A phenylalanine in a loop of the target, a PD-(D/E)XK nuclease superfamily protein, sits in the middle of this site, followed by two tyrosines and a short polar stretch. A minibinder of 72 residues meets the loop with its first two helices. All structures and outcomes here are computed, and none is measured.

Target: MIKPKPDFEYMSELLHELFNRDSLQSAFNVITDQEITGWEIWFQIEFARFLAEHSSEPEWHREQSLEFDYRMEKQRYFFKPDFIIRKKHWVLDRYVALEIKQHLQQGNCISNMVADLAKVAKVRKSELDLRSFWALGIFQTDDSTDAAELIESKLTNSGQFYYESRTKVAAIPGTAFSYALF

Starting binder: SYEELDRMEDSLERAKERGDITVGQGNAIAKAFSGLLAGRDVPESAIQASLSVLRSRGQTEAYELFKEVASR

In silico complex, binder last:
Amino acid sequence: MIKPKPDFEYMSELLHELFNRDSLQSAFNVITDQEITGWEIWFQIEFARFLAEHSSEPEWHREQSLEFDYRMEKQRYFFKPDFIIRKKHWVLDRYVALEIKQHLQQGNCISNMVADLAKVAKVRKSELDLRSFWALGIFQTDDSTDAAELIESKLTNSGQFYYESRTKVAAIPGTAFSYALF
Amino acid sequence: SYEELDRMEDSLERAKERGDITVGQGNAIAKAFSGLLAGRDVPESAIQASLSVLRSRGQTEAYELFKEVASR
Repeated sequence: MIKPKPDFEYMSELLHELFNRDSLQSAFNVITDQEITGWEIWFQIEFARFLAEHSSEPEWHREQSLEFDYRMEKQRYFFKPDFIIRKKHWVLDRYVALEIKQHLQQGNCISNMVADLAKVAKVRKSELDLRSFWALGIFQTDDSTDAAELIESKLTNSGQFYYESRTKVAAIPGTAFSYALF
Repeated sequence: SYEELDRMEDSLERAKERGDITVGQGNAIAKAFSGLLAGRDVPESAIQASLSVLRSRGQTEAYELFKEVASR
């Protein structure tokens, strides 16, 4: 699936602003200090609140089913991304889709992200009603292993194209976590 | 520059969609090109393999851009 530069820039800007919020960073430190598990849904709620308050006024929906139209098939296919997001003034029926994964282990998180993208990569090219499809992963920072190298390797092994110019890896300031978008 | 990497990746994606190169070839070429742009020590064998694939598969614009950056 094509990954347009404007889509990457918008998503990157949103994530940069989100992860630089003091309140979110403080929450991640509580998660680390108290060894809290099962916080993926909490993060999705925080992200939804951030989108609802964001000055760019995006349209967004959580867990909306996306239907893929195979006119030559007897069966419709559905995907339910964690979020669909449309920047104000984009074409009304065109959204980016975003899947969110978390895992303490960087490699496992990236593998789950690659698997989510593989579902869309298997859809026929003729009728996708999305601008683009992205994965966001949050994982414990691992300075011994380059996350970007893992992303490239795992995408290649899955038969998926690696876009270095459309890949973001960044530490969440003041926390034990990093995130990746690709 | 970011713009040069973006141009190369876009060209390689279109070549893959046409069936002119494989995903593996495209990713290897992009990796070598990114290394050259960053001033990293890219093996000569990787440079020559990339140029060979681009030339043999008719990817003229990508070939010339790669060759130009490699000559820096």

Each candidate is built on the running best, initially the starting binder, and its substitutions carry forward only if it takes over that role.

Q: How does E to G at position 9 alter the way the binder recognises the target?

A: Predicted recognition worsens. In helix 1, binder E9 packs against target Y163, E164 and S165, hydrogen bonding to the backbone of the last two and to the S165 side chain. With glycine, the binder cannot be placed reliably, plausibly because those bonds are lost and the helix loosens.

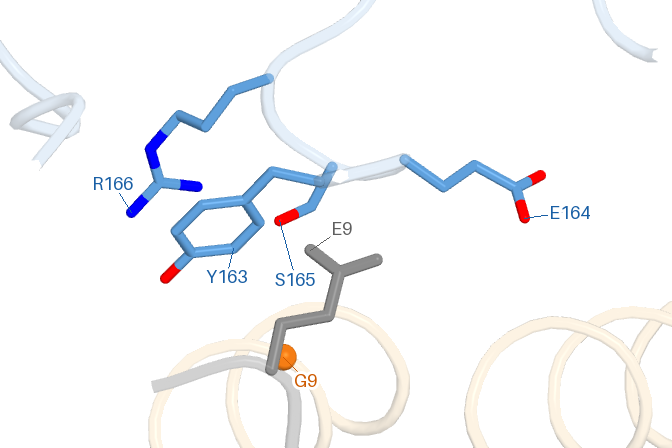
E to G at position 9, with the old side chain gray, the new residue orange and target Y163, E164, S165 and R166 blue. These views use one predicted model apiece and draw its polar contacts as dashes; the text follows the consensus of the predictions, so the two can differ.

Q: Does G to A at position 26 weaken or strengthen the binder's grip?

A: It greatly strengthens the predicted grip. Binder G26, in helix 2, only grazes target F161, whereas alanine rests against it. Binder E9 and A30 also gain contact with F161. The added methyl probably fills a gap and steadies the helix. This candidate becomes the running best.

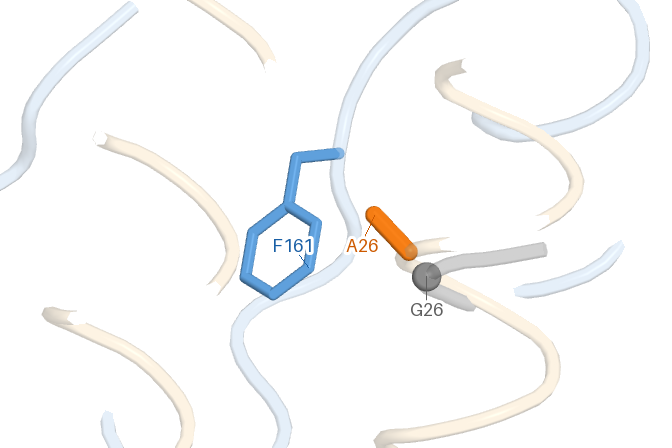
G to A at position 26, with target F161.

Q: Is complex formation favoured or disfavoured by E to K at position 17?

A: Disfavoured, in the prediction. Binder E17, in helix 1, brushes target M1, while lysine finds no lasting partner. Elsewhere, binder D6 loses its packing against target K5, as does binder A30 against target F161. So faint an original contact does little to explain the decline.

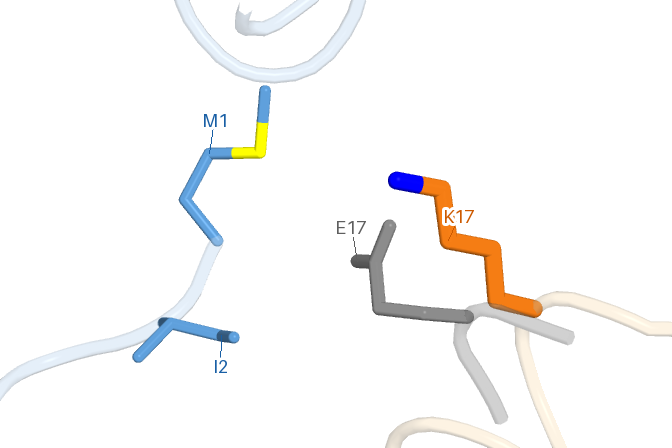
E to K at position 17, with target M1 and I2.

Q: With E to Y at position 9, K to D at position 16 and N to S at position 27, does the candidate bind more tightly than the running best?

A: No, predicted binding is far weaker, and no dependable arrangement emerges. Binder N27, in helix 2, hydrogen bonds to target T156 and the backbone of Q160 and Y162, while binder K16 only skims target G159. Serine may be too short for those bonds, and tyrosine lacks the carboxylate of binder E9, but the effects cannot be separated.

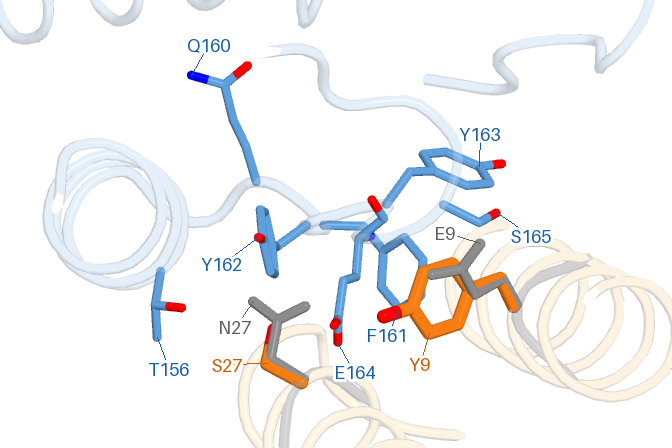
E to Y at position 9 and N to S at position 27, laid onto the earlier pose, with target T156 and Q160 through S165.

Q: What are K to M at position 16 and G to D at position 24 likely to do to binding?

A: They are predicted to enhance it. Binder M16, in helix 1, lies against target F161, where the lysine made only a glancing contact with G159. Position 24, in helix 2, has no steady partner before or after. More nonpolar cover for the ring is a plausible reason, though neither substitution is tested alone. Both enter the running best.

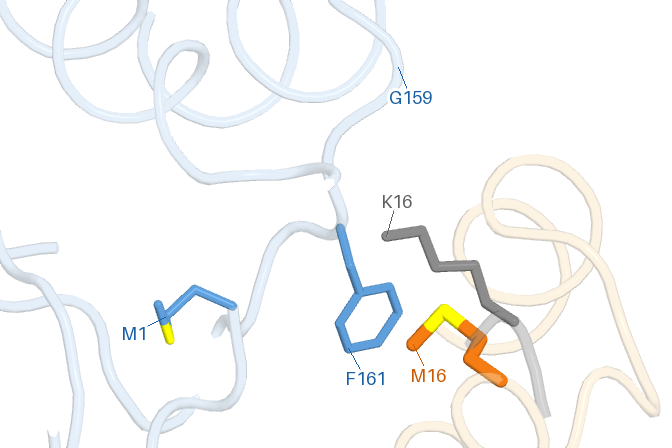
K to M at position 16, with target M1, G159 and F161.

Q: Do D to R at position 6 and V to L at position 23 leave affinity intact?

A: No, predicted affinity drops sharply. Binder D6, in helix 1, forms salt bridges with target K5 and R166; arginine instead brings a positive charge to that positive pair. In helix 2, leucine keeps the valine's contacts with target Q160 and F161 and adds G159. Repulsion is a reasonable suspect, although the extra bulk may contribute.

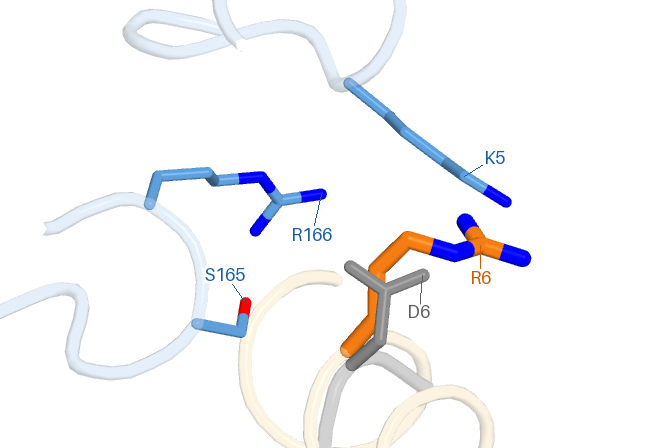
D to R at position 6, with target K5, S165 and R166.

Q: How do Y to E at position 2, V to P at position 23 and S to R at position 34 alter recognition?

A: Modelled recognition worsens. Binder Y2 leans on target S165 and bonds to its backbone, contacts that glutamate gives up. Proline loses the valine's packing against target Q160 and F161. In helix 2, arginine replaces a hydrogen bond to target E164 with salt bridges to E152 and E164, apparently too little to compensate.

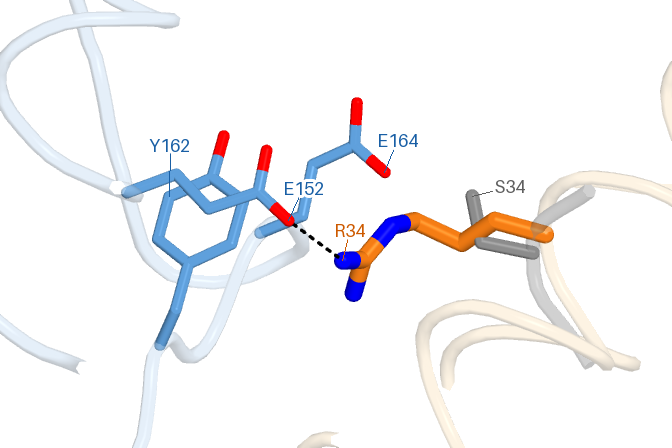
S to R at position 34, with target E152, Y162 and E164.

Q: Is the grip weakened or strengthened by E to M at position 13, E to P at position 17 and N to M at position 27?

A: The computed grip is greatly weakened, leaving the binder's placement uncertain. In the running best, binder E13 pairs with target R166, binder E13 and E17 touch target I2, and binder N27 bonds to the loop backbone. Methionine cannot reproduce the polar contacts, and proline may distort helix 1.

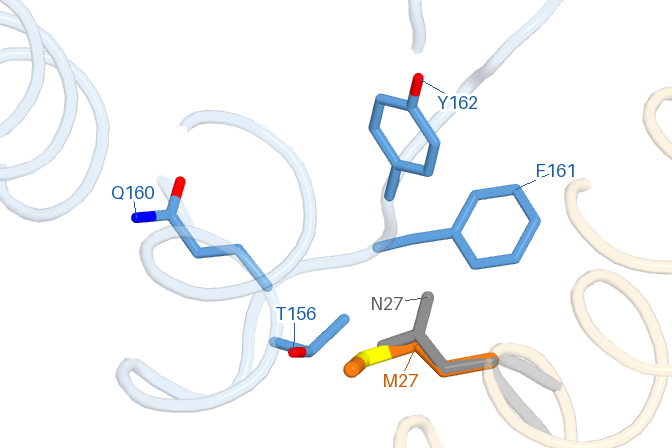
N to M at position 27, laid onto the earlier pose, with target T156, Q160, F161 and Y162.

Q: Do E to K at position 9 and E to L at position 13 favour or disfavour complex formation?

A: They strongly disfavour it in the prediction, which yields no trustworthy complex. Lysine cannot accept hydrogen bonds from the target backbone as binder E9 can, and leucine cannot keep the salt bridge to target R166. Removing both acids probably leaves helix 1 poorly matched to the loop.

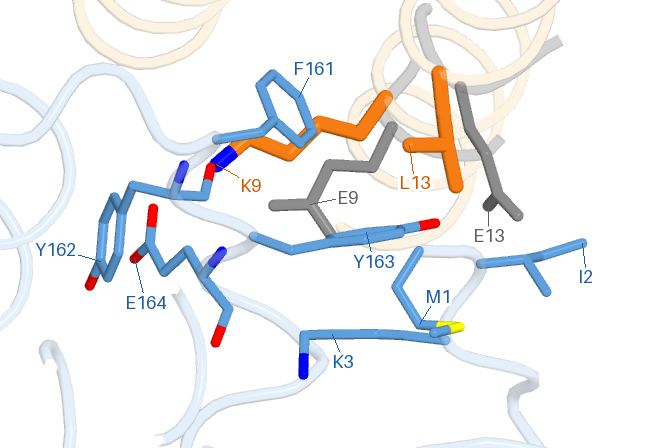
E to K at position 9 and E to L at position 13, with target M1 through K3 and F161 through E164.

Q: Does the candidate with V to N at position 23 and S to K at position 34 bind more tightly than the running best?

A: No, modelled binding is much weaker. Asparagine bonds to the backbone of target G159 but surrenders the packing against Q160 and F161. Lysine trades the serine's hydrogen bond for salt bridges to target E152 and E164. These polar gains seem a poor exchange for nonpolar contact.

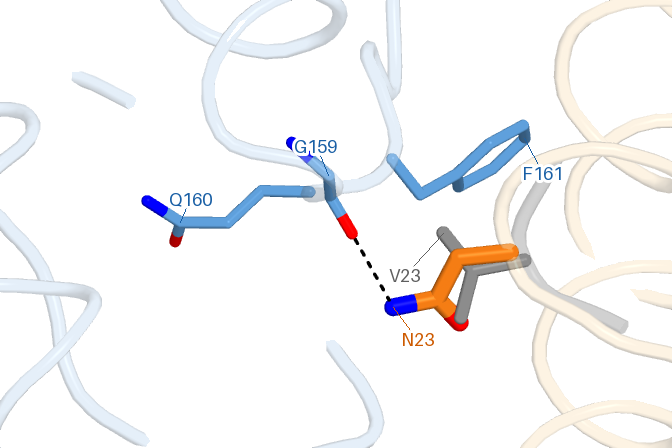
V to N at position 23, with target G159, Q160 and F161.

Q: What is S to R at position 34 likely to do on its own?

A: Likely nothing, as predicted binding is about the same. Arginine again bridges target E152 and E164 and lies against Y162, but other contacts lapse, including that of binder E13 with target R166. The running best stands. This suggests that the earlier decline with this arginine comes from position 2, position 23 or both.

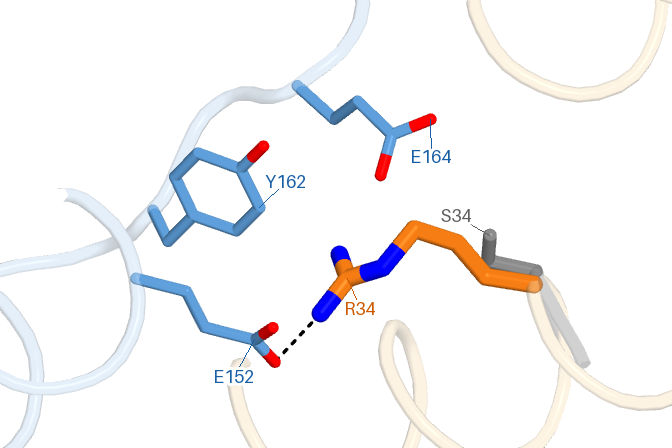
S to R at position 34, with target E152, Y162 and E164.

Q: Do L to A at position 5 and R to Q at position 57 leave affinity intact?

A: No, expected affinity drops. Binder L5, in helix 1, covers target E164 and S165, whereas alanine scarcely reaches S165. Position 57, in helix 3, makes no lasting contact in either form, so the shorter side chain at position 5 is the likelier, though unproven, cause.

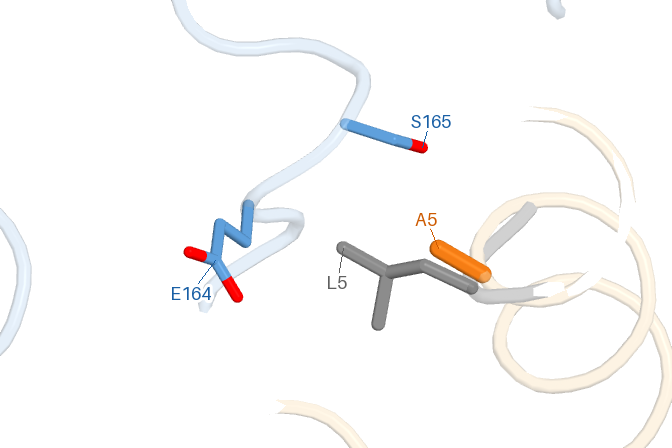
L to A at position 5, with target E164 and S165.

Q: How do L to P at position 12 and E to N at position 17 alter recognition?

A: Predicted recognition worsens greatly, with no reliable binding geometry. In the running best, binder L12 sits against target F161 and binder E17 against target I2. A proline within helix 1 could disrupt both the helix and its packing on the ring; the asparagine's share is unknown.

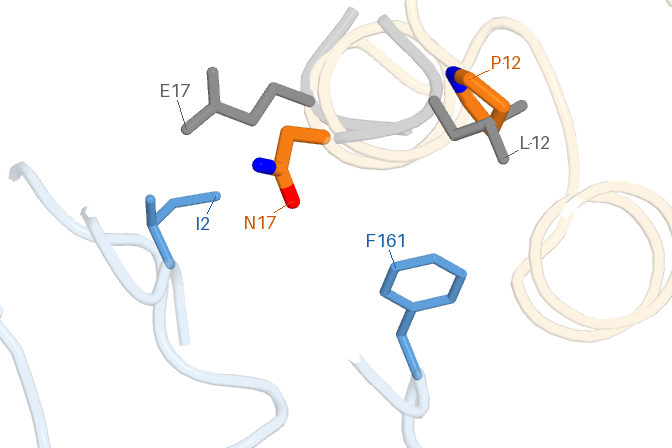
L to P at position 12 and E to N at position 17, laid onto the earlier pose, with target I2 and F161.

Q: Do L to K at position 5, D to I at position 6 and S to R at position 34 weaken or strengthen the grip?

A: They strengthen the predicted grip. Binder K5 swaps the leucine's packing for a salt bridge to target E164. Binder I6 loses the aspartate's salt bridges but nestles against target K5, S165 and R166, and R166 now pairs with binder E9 instead of E13. Binder R34 pairs with target E152. Since that arginine alone changes little, the gain probably needs at least one of the other substitutions. All three enter the running best.

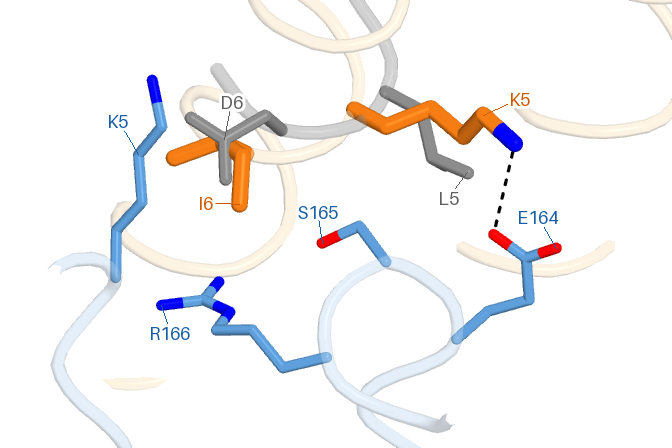
L to K at position 5 and D to I at position 6, with target K5, E164, S165 and R166.

Q: Is complex formation favoured or disfavoured by K to L at position 5, V to T at position 23 and A to P at position 46?

A: Strongly disfavoured, as computed. Leucine restores packing but forfeits the salt bridge to target E164, and binder K31 loses its own to target E152. Threonine still touches target Q160 and F161, though no longer G159, and brings a hydroxyl near the ring. Position 46 has no steady target contact, but proline might disturb helix 3. The contacts single out no cause.

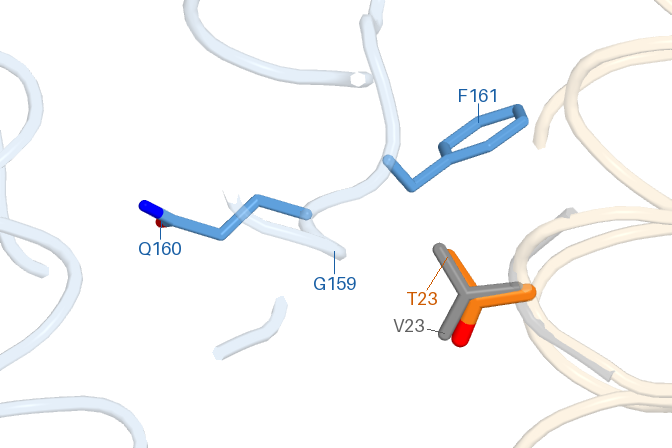
V to T at position 23, with target G159, Q160 and F161.

The best design overall carries K5, I6, M16, D24, A26 and R34, and is predicted to bind far better than the starting binder.

Final binder: SYEEKIRMEDSLERAMERGDITVDQANAIAKAFRGLLAGRDVPESAIQASLSVLRSRGQTEAYELFKEVASR

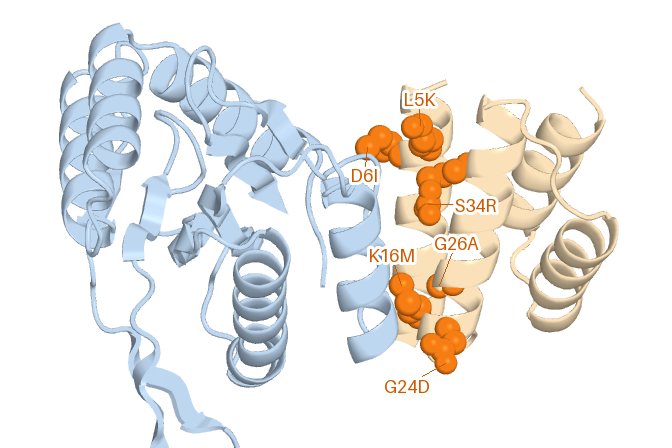
The final complex, with the target pale blue, the binder pale orange and side chains that differ from the start as orange spheres.

The predictions favour a nonpolar cradle for target F161, built from binder L12, M16, V23, A26 and A30, with the clearest evidence for alanine over glycine at position 26. They also favour side chains that hydrogen bond to the loop backbone: glutamate at binder position 9 and, on evidence from combined substitutions, asparagine at 27 and tyrosine at 2.

Around this centre, the favoured binder keeps glutamates at 13 and 17, near the target's N terminus, and combines lysine at 5, facing target E164, with isoleucine at 6. Position 34 accepts serine or arginine, so added salt bridges need not improve predicted binding. Candidates fare worse when they include positive charge at 6, 9 or 17, alanine at 5, a replacement for valine at 23, or proline in a helix, although most of these changes are seen only alongside others.